Engineer: The target is an RNA polymerase sigma-70 region 4 domain-containing protein from Paenibacillus: MNWKESYADTCAELQMMKLREFELRKQWEVAQKAMKEGKLPSSIYCHIDLVKGLELYDKAAEKLNECVDEVMRLESIKRQYESYMDQFTGLDNVILSKRAQGYSLKEIAAHTGHSYGYIRNKMAQHDKVVTTSAKAS

The starting minibinder is: MKKEFKDILSSLSKEELLSYGDFALKKAEENPEGFKNFEEFFNRAKSPANLVQILVIDLASPYVKGYKGISPEYHKELNEFFKDLFEEFKESQ

Predicted structure:
Amino acid sequence: MNWKESYADTCAELQMMKLREFELRKQWEVAQKAMKEGKLPSSIYCHIDLVKGLELYDKAAEKLNECVDEVMRLESIKRQYESYMDQFTGLDNVILSKRAQGYSLKEIAAHTGHSYGYIRNKMAQHDKVVTTSAKAS
Amino acid sequence: MKKEFKDILSSLSKEELLSYGDFALKKAEENPEGFKNFEEFFNRAKSPANLVQILVIDLASPYVKGYKGISPEYHKELNEFFKDLFEEFKESQ
């Protein structure tokens, strides 16, 4: 798998989960206010059973906490990718980006002004570090 | 294993919760000076059921990640006061 694509996928998933967190927090806040004020929209919601109301609040709180835990997990994974990228020079990042776009090592060498052998050795070191980082997460 | 007061309240039956709410309201009426630090809390409660709802939610809400409601100091005071009152309630049963 192209690890630059994996980073982008992680960022996209994180953004989606933050939207979900926002919606779940709104739902939890509405549930909290409705229960604490002892008020519901008139008509069919005049009397919520005490225990049932607390159960609905607990479920909303649980869903929100689970979503926040997933956001935190994705943020940790994103940070691991970013820390890995910070270990490389600007050349290392160019090599990784060009590989993600489908360029050969010879084409990358031509683009960067380095020898094929030098680029190949950089790729070998990159693959070694990526394997170690993925195993740690 | 240590049980938090909020978890104890969540394990109670409807009848026990209502009885505690009624007990708390009666104690506040009998001794307003002893309950003065929670006057606003009791003024918001519309019934024994509503008092219990407010209490459980206020005790539980700080465990929701990103909660920015009551201060940790007030939460501690609320927890300690109502836990002590609950022990008094249980002794009266």

Analyst: All structures and binding outcomes here are predictions, with no measurements behind them.

Engineer: What does K65R, in a binder loop, do?

Analyst: It is predicted to weaken binding greatly. Lys65 lies against target Asn65 and Val68 and forms a salt bridge with target Asp69. Arginine keeps the charge yet yields no reliable binding mode, suggesting that shape matters too.

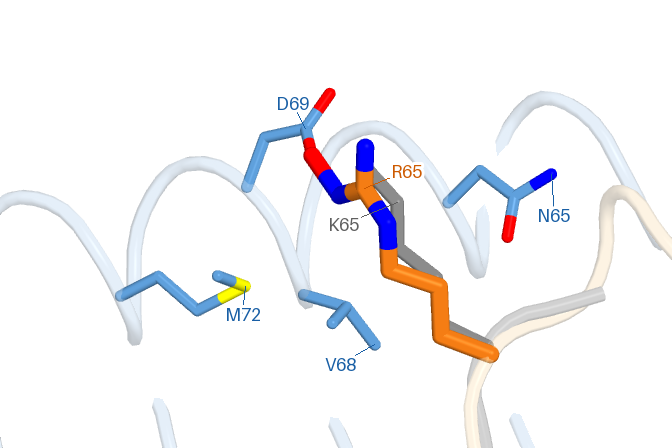
K65R beside target Asn65, Val68 and Asp69, with the old side chain gray, the new one orange and target residues blue. Dashes in these pictures mark polar contacts in a single prediction; only those that persist from model to model count as bonds in the text.

Engineer: How about N50Y and Q53L in helix 4, with V64H in the following loop?

Analyst: The modelled interface deteriorates sharply. Originally, Asn50 hydrogen-bonds to the backbone of target Lys36, Gln53 contacts target Met35 and Leu50, and Val64 meets target Trp28. The variant cannot be placed with confidence, and no single substitution can be blamed.

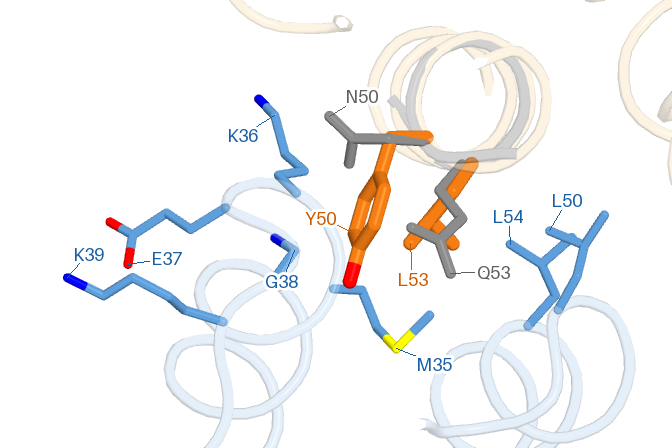
N50Y and Q53L, overlaid on the earlier pose, near target Met35, Lys36 and Leu50.

Engineer: And V56L, in helix 4?

Analyst: It is predicted to impair binding severely. Val56 rests against target Leu54. Leucine is also hydrophobic but leaves the docking uncertain, perhaps because its branched tip fits poorly.

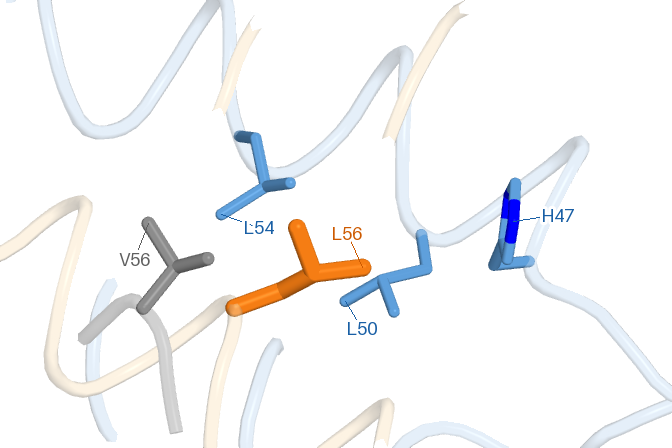
V56L near target Leu50 and Leu54.

Engineer: What follows from the loop substitution Y67F?

Analyst: Predicted binding is about the same, so the start remains the running best. Both rings contact target Trp28, suggesting that the hydroxyl adds little.

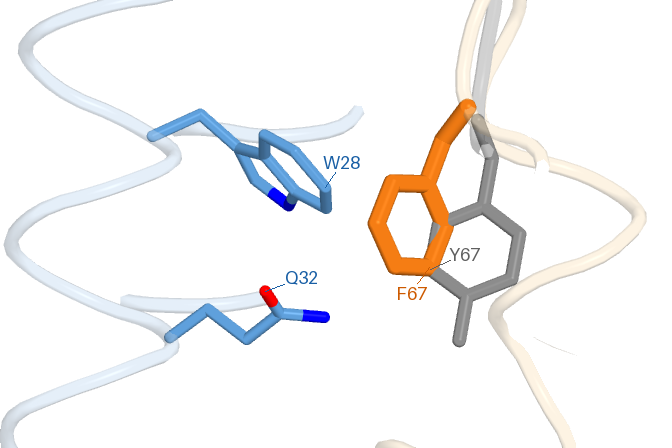
Y67F beside target Trp28 and Gln32.

Engineer: What about S10R, in helix 1?

Analyst: The modelled interface improves, making this the running best. Ser10 has no lasting target contact, whereas the long, positive arginine forms a salt bridge with target Asp58 and a hydrogen bond to the backbone of target Leu54.

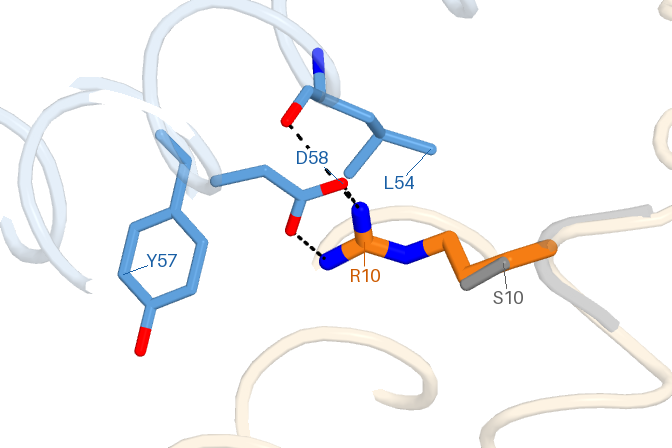
S10R with target Leu54 and Asp58.

Engineer: With Arg10 carried forward, what does H75E do in helix 5?

Analyst: Predicted binding hardly changes, and His75 stays. Neither side chain steadily touches the target, though some contacts rearrange elsewhere.

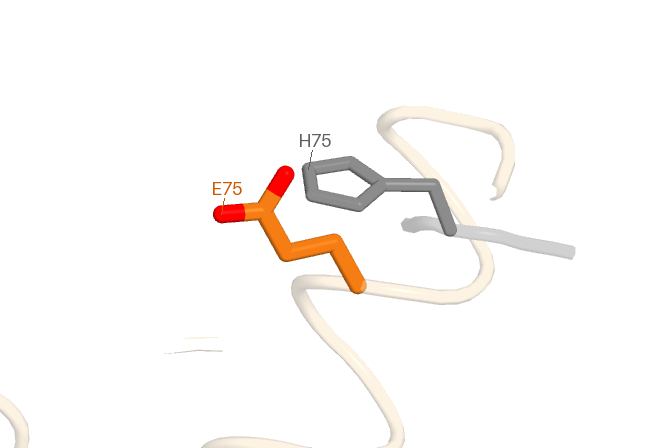
H75E, with no target residue close enough to draw.

Engineer: How does L17I, in helix 2, fare?

Analyst: It is predicted to weaken binding substantially. Leu17 sits against target Leu50, while its isomer gives no dependable complex. Branching nearer the backbone may spoil that fit.

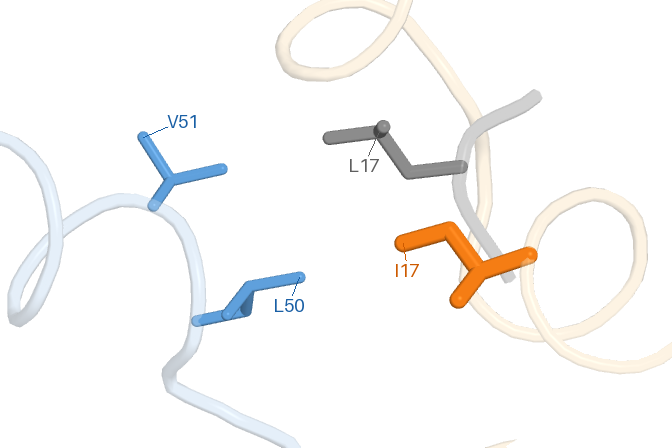
L17I near target Leu50 and Val51.

Engineer: What if a design combines I57F and A60M in helix 4 with K65M?

Analyst: The modelled interface deteriorates badly, with no trustworthy placement. Ile57 nestles among target Gln32, Met35, Lys36, Leu54 and Tyr57, and Ala60 grazes that tyrosine. Larger residues may crowd this area, and Met65 cannot form a salt bridge with target Asp69, but these effects are not separated.

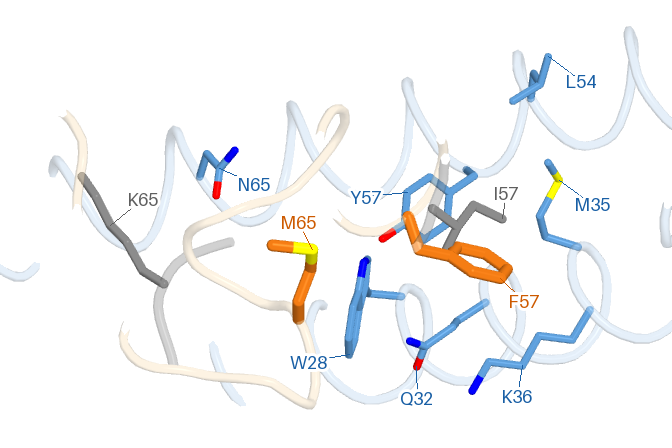
I57F and K65M with target Gln32, Met35, Tyr57 and Asn65.

Engineer: And V56Y?

Analyst: It is predicted to strengthen binding and joins Arg10 in the running best. Tyr56 keeps valine's contact with target Leu54, extends to target Tyr57 and hydrogen-bonds to target Asp58. Given the leucine result, a flat ring with a polar group seems more useful than bulk alone.

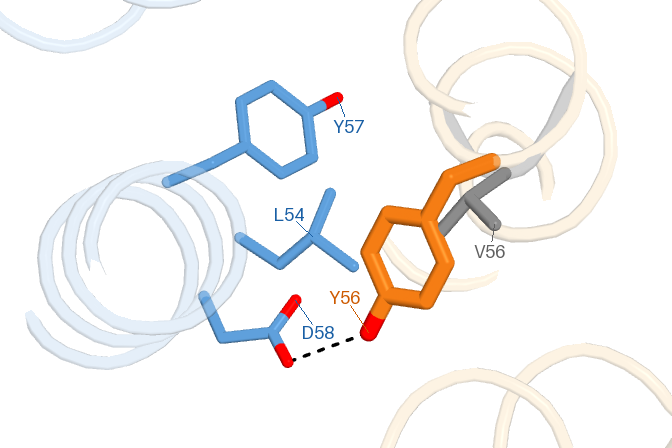
V56Y beside target Leu54, Tyr57 and Asp58.

Engineer: What does Y56H do there?

Analyst: Predicted binding holds about level, and Tyr56 stays. Histidine loses target Tyr57 but still contacts target Leu54 and hydrogen-bonds to target Asp58, consistent with a preference for polar rings.

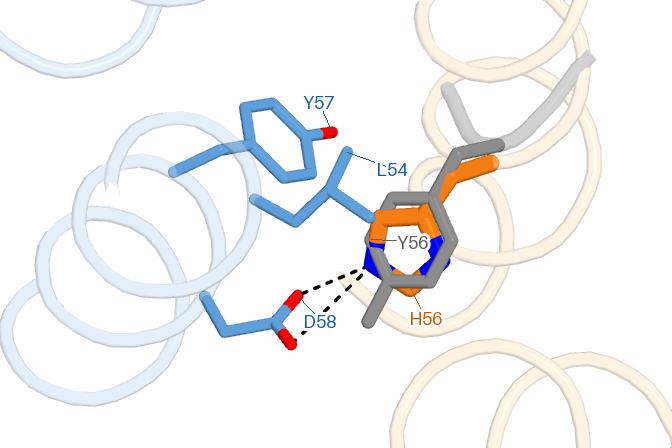
Y56H beside target Leu54, Tyr57 and Asp58.

Engineer: How about the loop substitutions L12K, V64A and G66Y?

Analyst: Together they are predicted to impair binding greatly, leaving the pose unresolved. Leu12 and Gly66 only brush target Val51 and Arg25, respectively, while Val64 leans on target Trp28. Shrinking the valine or losing glycine's flexibility might contribute.

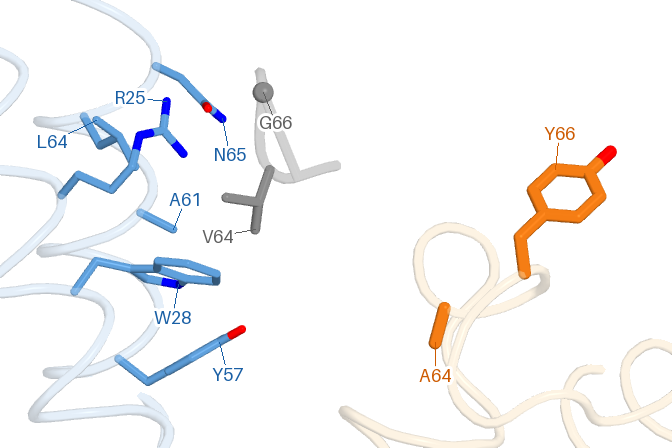
V64A and G66Y, overlaid on the earlier pose, near target Arg25 and Trp28.

Engineer: What about R10K, L17V and G66P?

Analyst: The modelled interface deteriorates steeply, and no convincing arrangement emerges. Shorter side chains could compromise Arg10's salt bridge with target Asp58 and Leu17's packing against target Leu50, while proline could distort the loop. Each one's share is unknown.

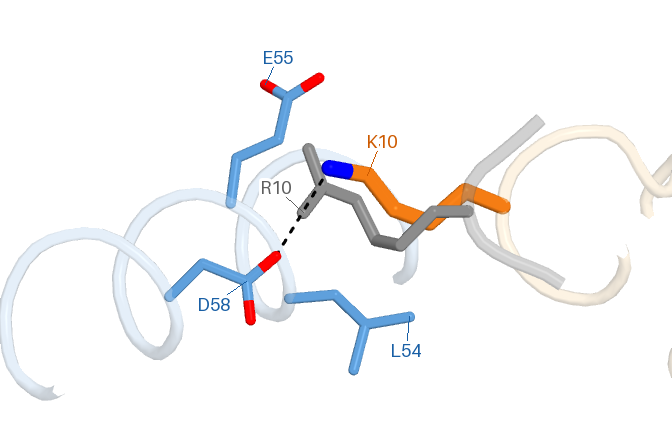
R10K near target Leu54, Glu55 and Asp58.

Engineer: How does N50R compare?

Analyst: Predicted binding is similar, so Asn50 remains. Arginine retains the contact with target Gly38 and the hydrogen bond to target Met35's backbone, but drops the one to target Lys36. Binder Asp58 gains a salt bridge with that lysine, possibly compensating.

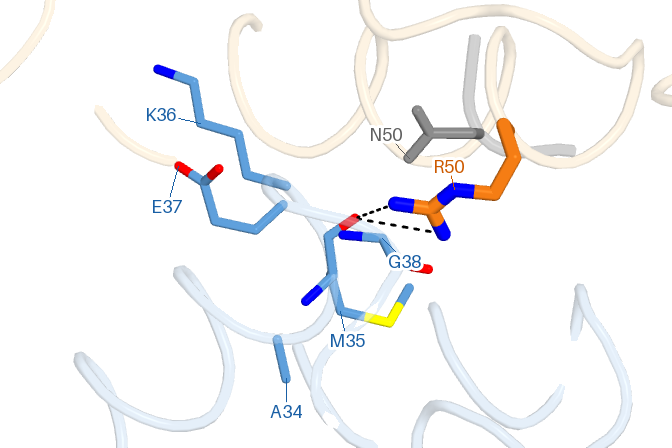
N50R with target Met35, Lys36 and Gly38.

Engineer: And V52E, in helix 4?

Analyst: It is predicted to weaken binding drastically. Val52 meets target Leu50, and the glutamate variant has no reliable pose. Burying a charge against that hydrophobic side chain is probably costly.

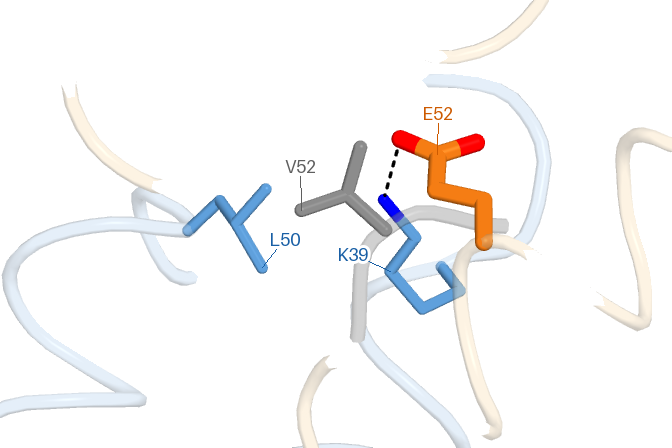
V52E near target Lys39 and Leu50.

Engineer: What does K14S do in helix 2?

Analyst: The modelled interface is about as good as before, and Lys14 stays. Serine exchanges lysine's contact with target Asp49 for a hydrogen bond to target Val51's backbone, apparently an even trade.

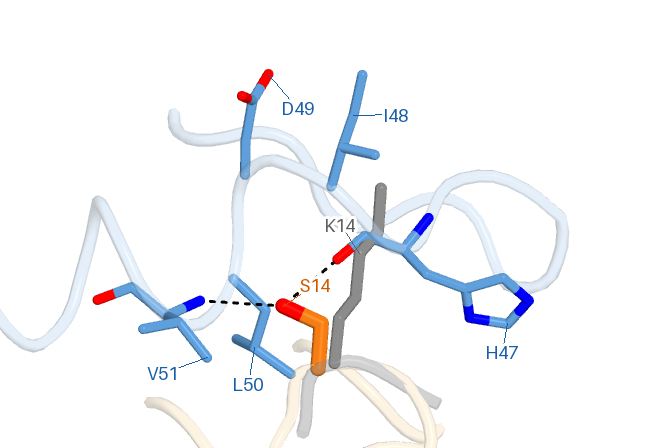
K14S beside target Asp49 and Val51.

Engineer: How about K46H, in the loop before helix 4?

Analyst: Predicted binding is essentially unchanged, so Lys46 is kept. Its hydrogen bond to target Glu37's backbone gives way to a glancing touch from histidine, suggesting that the bond is dispensable.

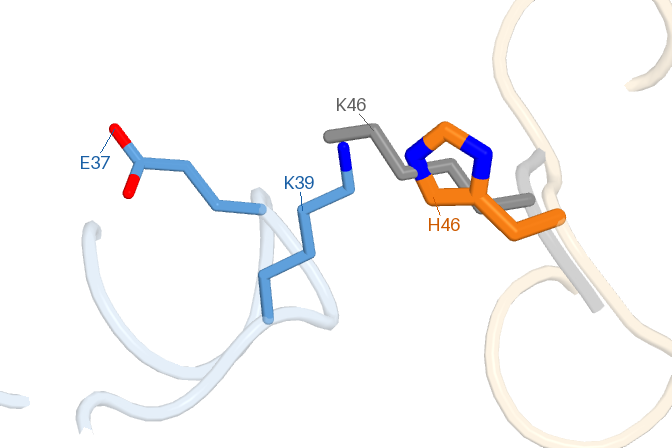
K46H near target Glu37 and Lys39.

Engineer: And A49V, in helix 4?

Analyst: It is predicted to impair binding heavily. Both residues only skim target Leu50. Elsewhere, binder Ile57 loses contact with target Gln32 while binder Tyr67 gains it, but such shifts do not explain so large a decline.

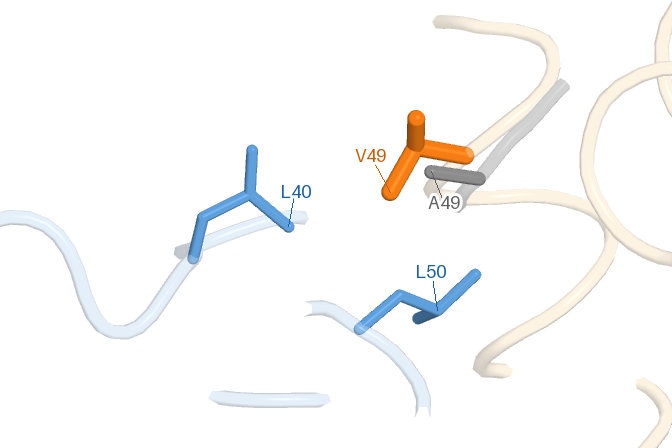
A49V near target Leu40 and Leu50.

Engineer: What comes of the loop substitution S13Y with L17M and N50Y?

Analyst: The modelled interface deteriorates severely, leaving the new contacts uncertain. Beforehand, Ser13 grazes target Val51, Leu17 contacts target Leu50, and Asn50 bonds to the target backbone at Met35 and Lys36. Both designs containing Tyr50 fare poorly, but neither isolates it.

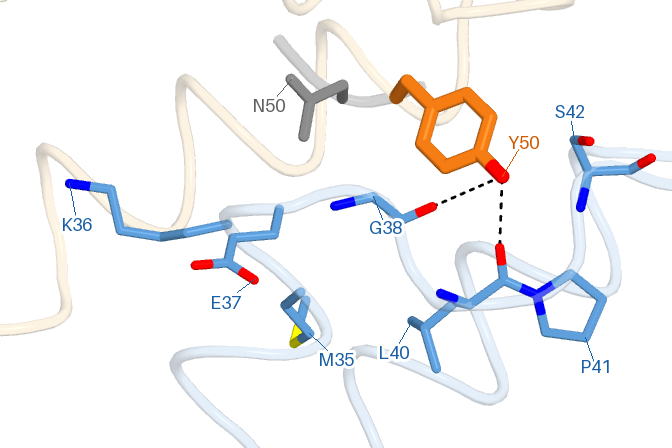
N50Y with target Met35, Lys36 and Gly38.

Engineer: What about K14N and I57A, with F41I in helix 3?

Analyst: The combination is predicted to strengthen binding and becomes the running best. Asn14 replaces lysine's contact with target Asp49 with hydrogen bonds to the target backbone at Ile48, Leu50 and Val51, a role suited to an amide that both donates and accepts. Ala57 only brushes the target patch that isoleucine covers, and neither residue at binder position 41 makes steady contact. The new bonds may outweigh the lost packing, but no substitution can be credited alone.

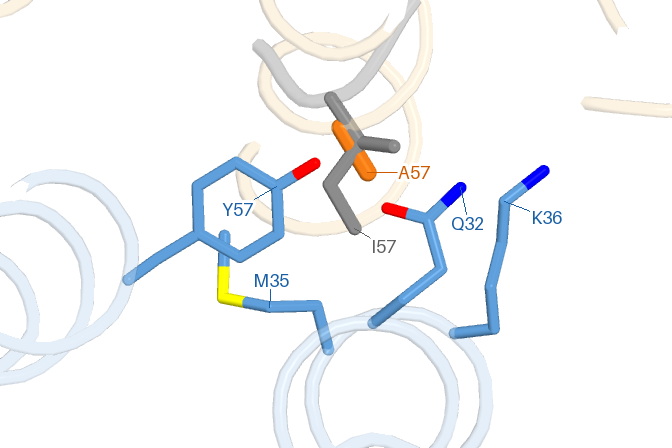
I57A with target Gln32, Met35, Lys36 and Tyr57.

Engineer: Which design is best overall?

Analyst: The one carrying S10R, K14N, F41I, V56Y and I57A, which together are predicted to improve binding greatly over the start: MKKEFKDILRSLSNEELLSYGDFALKKAEENPEGFKNFEEIFNRAKSPANLVQILYADLASPYVKGYKGISPEYHKELNEFFKDLFEEFKESQ

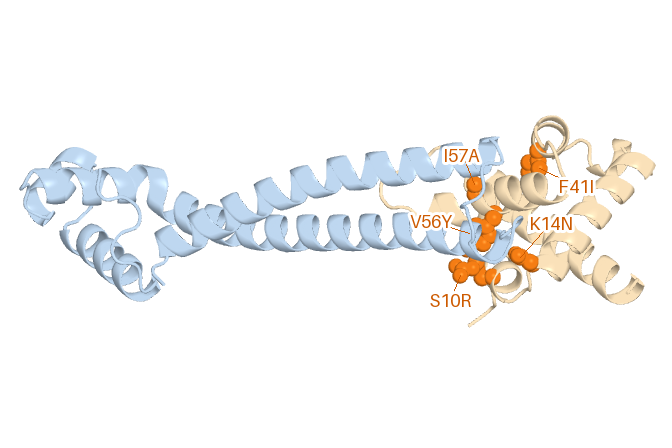
The whole final complex, with the target pale blue, the binder pale orange and side chains that differ from the start as orange spheres.

Engineer: What does this target want from a binder?

Analyst: The predictions favor closely fitted hydrophobic residues around target Leu50, namely binder Leu17 and Val52, with a small Ala49 nearby. Around target Leu54 and Asp58, they favor arginine at binder position 10 and a hydrogen-bonding ring, tyrosine or histidine, at 56. In the binder's loop, Val64 and an aromatic residue at 67 cover target Trp28, while Lys65 pairs with target Asp69. Polar side chains at binder positions 14, 50 and 53 engage the target backbone, although the benefit of Asn14 appears only alongside Ile41 and Ala57.

They disfavor glutamate at binder position 52 and several seemingly mild substitutions: L17I, A49V, V56L and K65R. At those sites, preserving charge or hydrophobicity appears insufficient without a matching shape.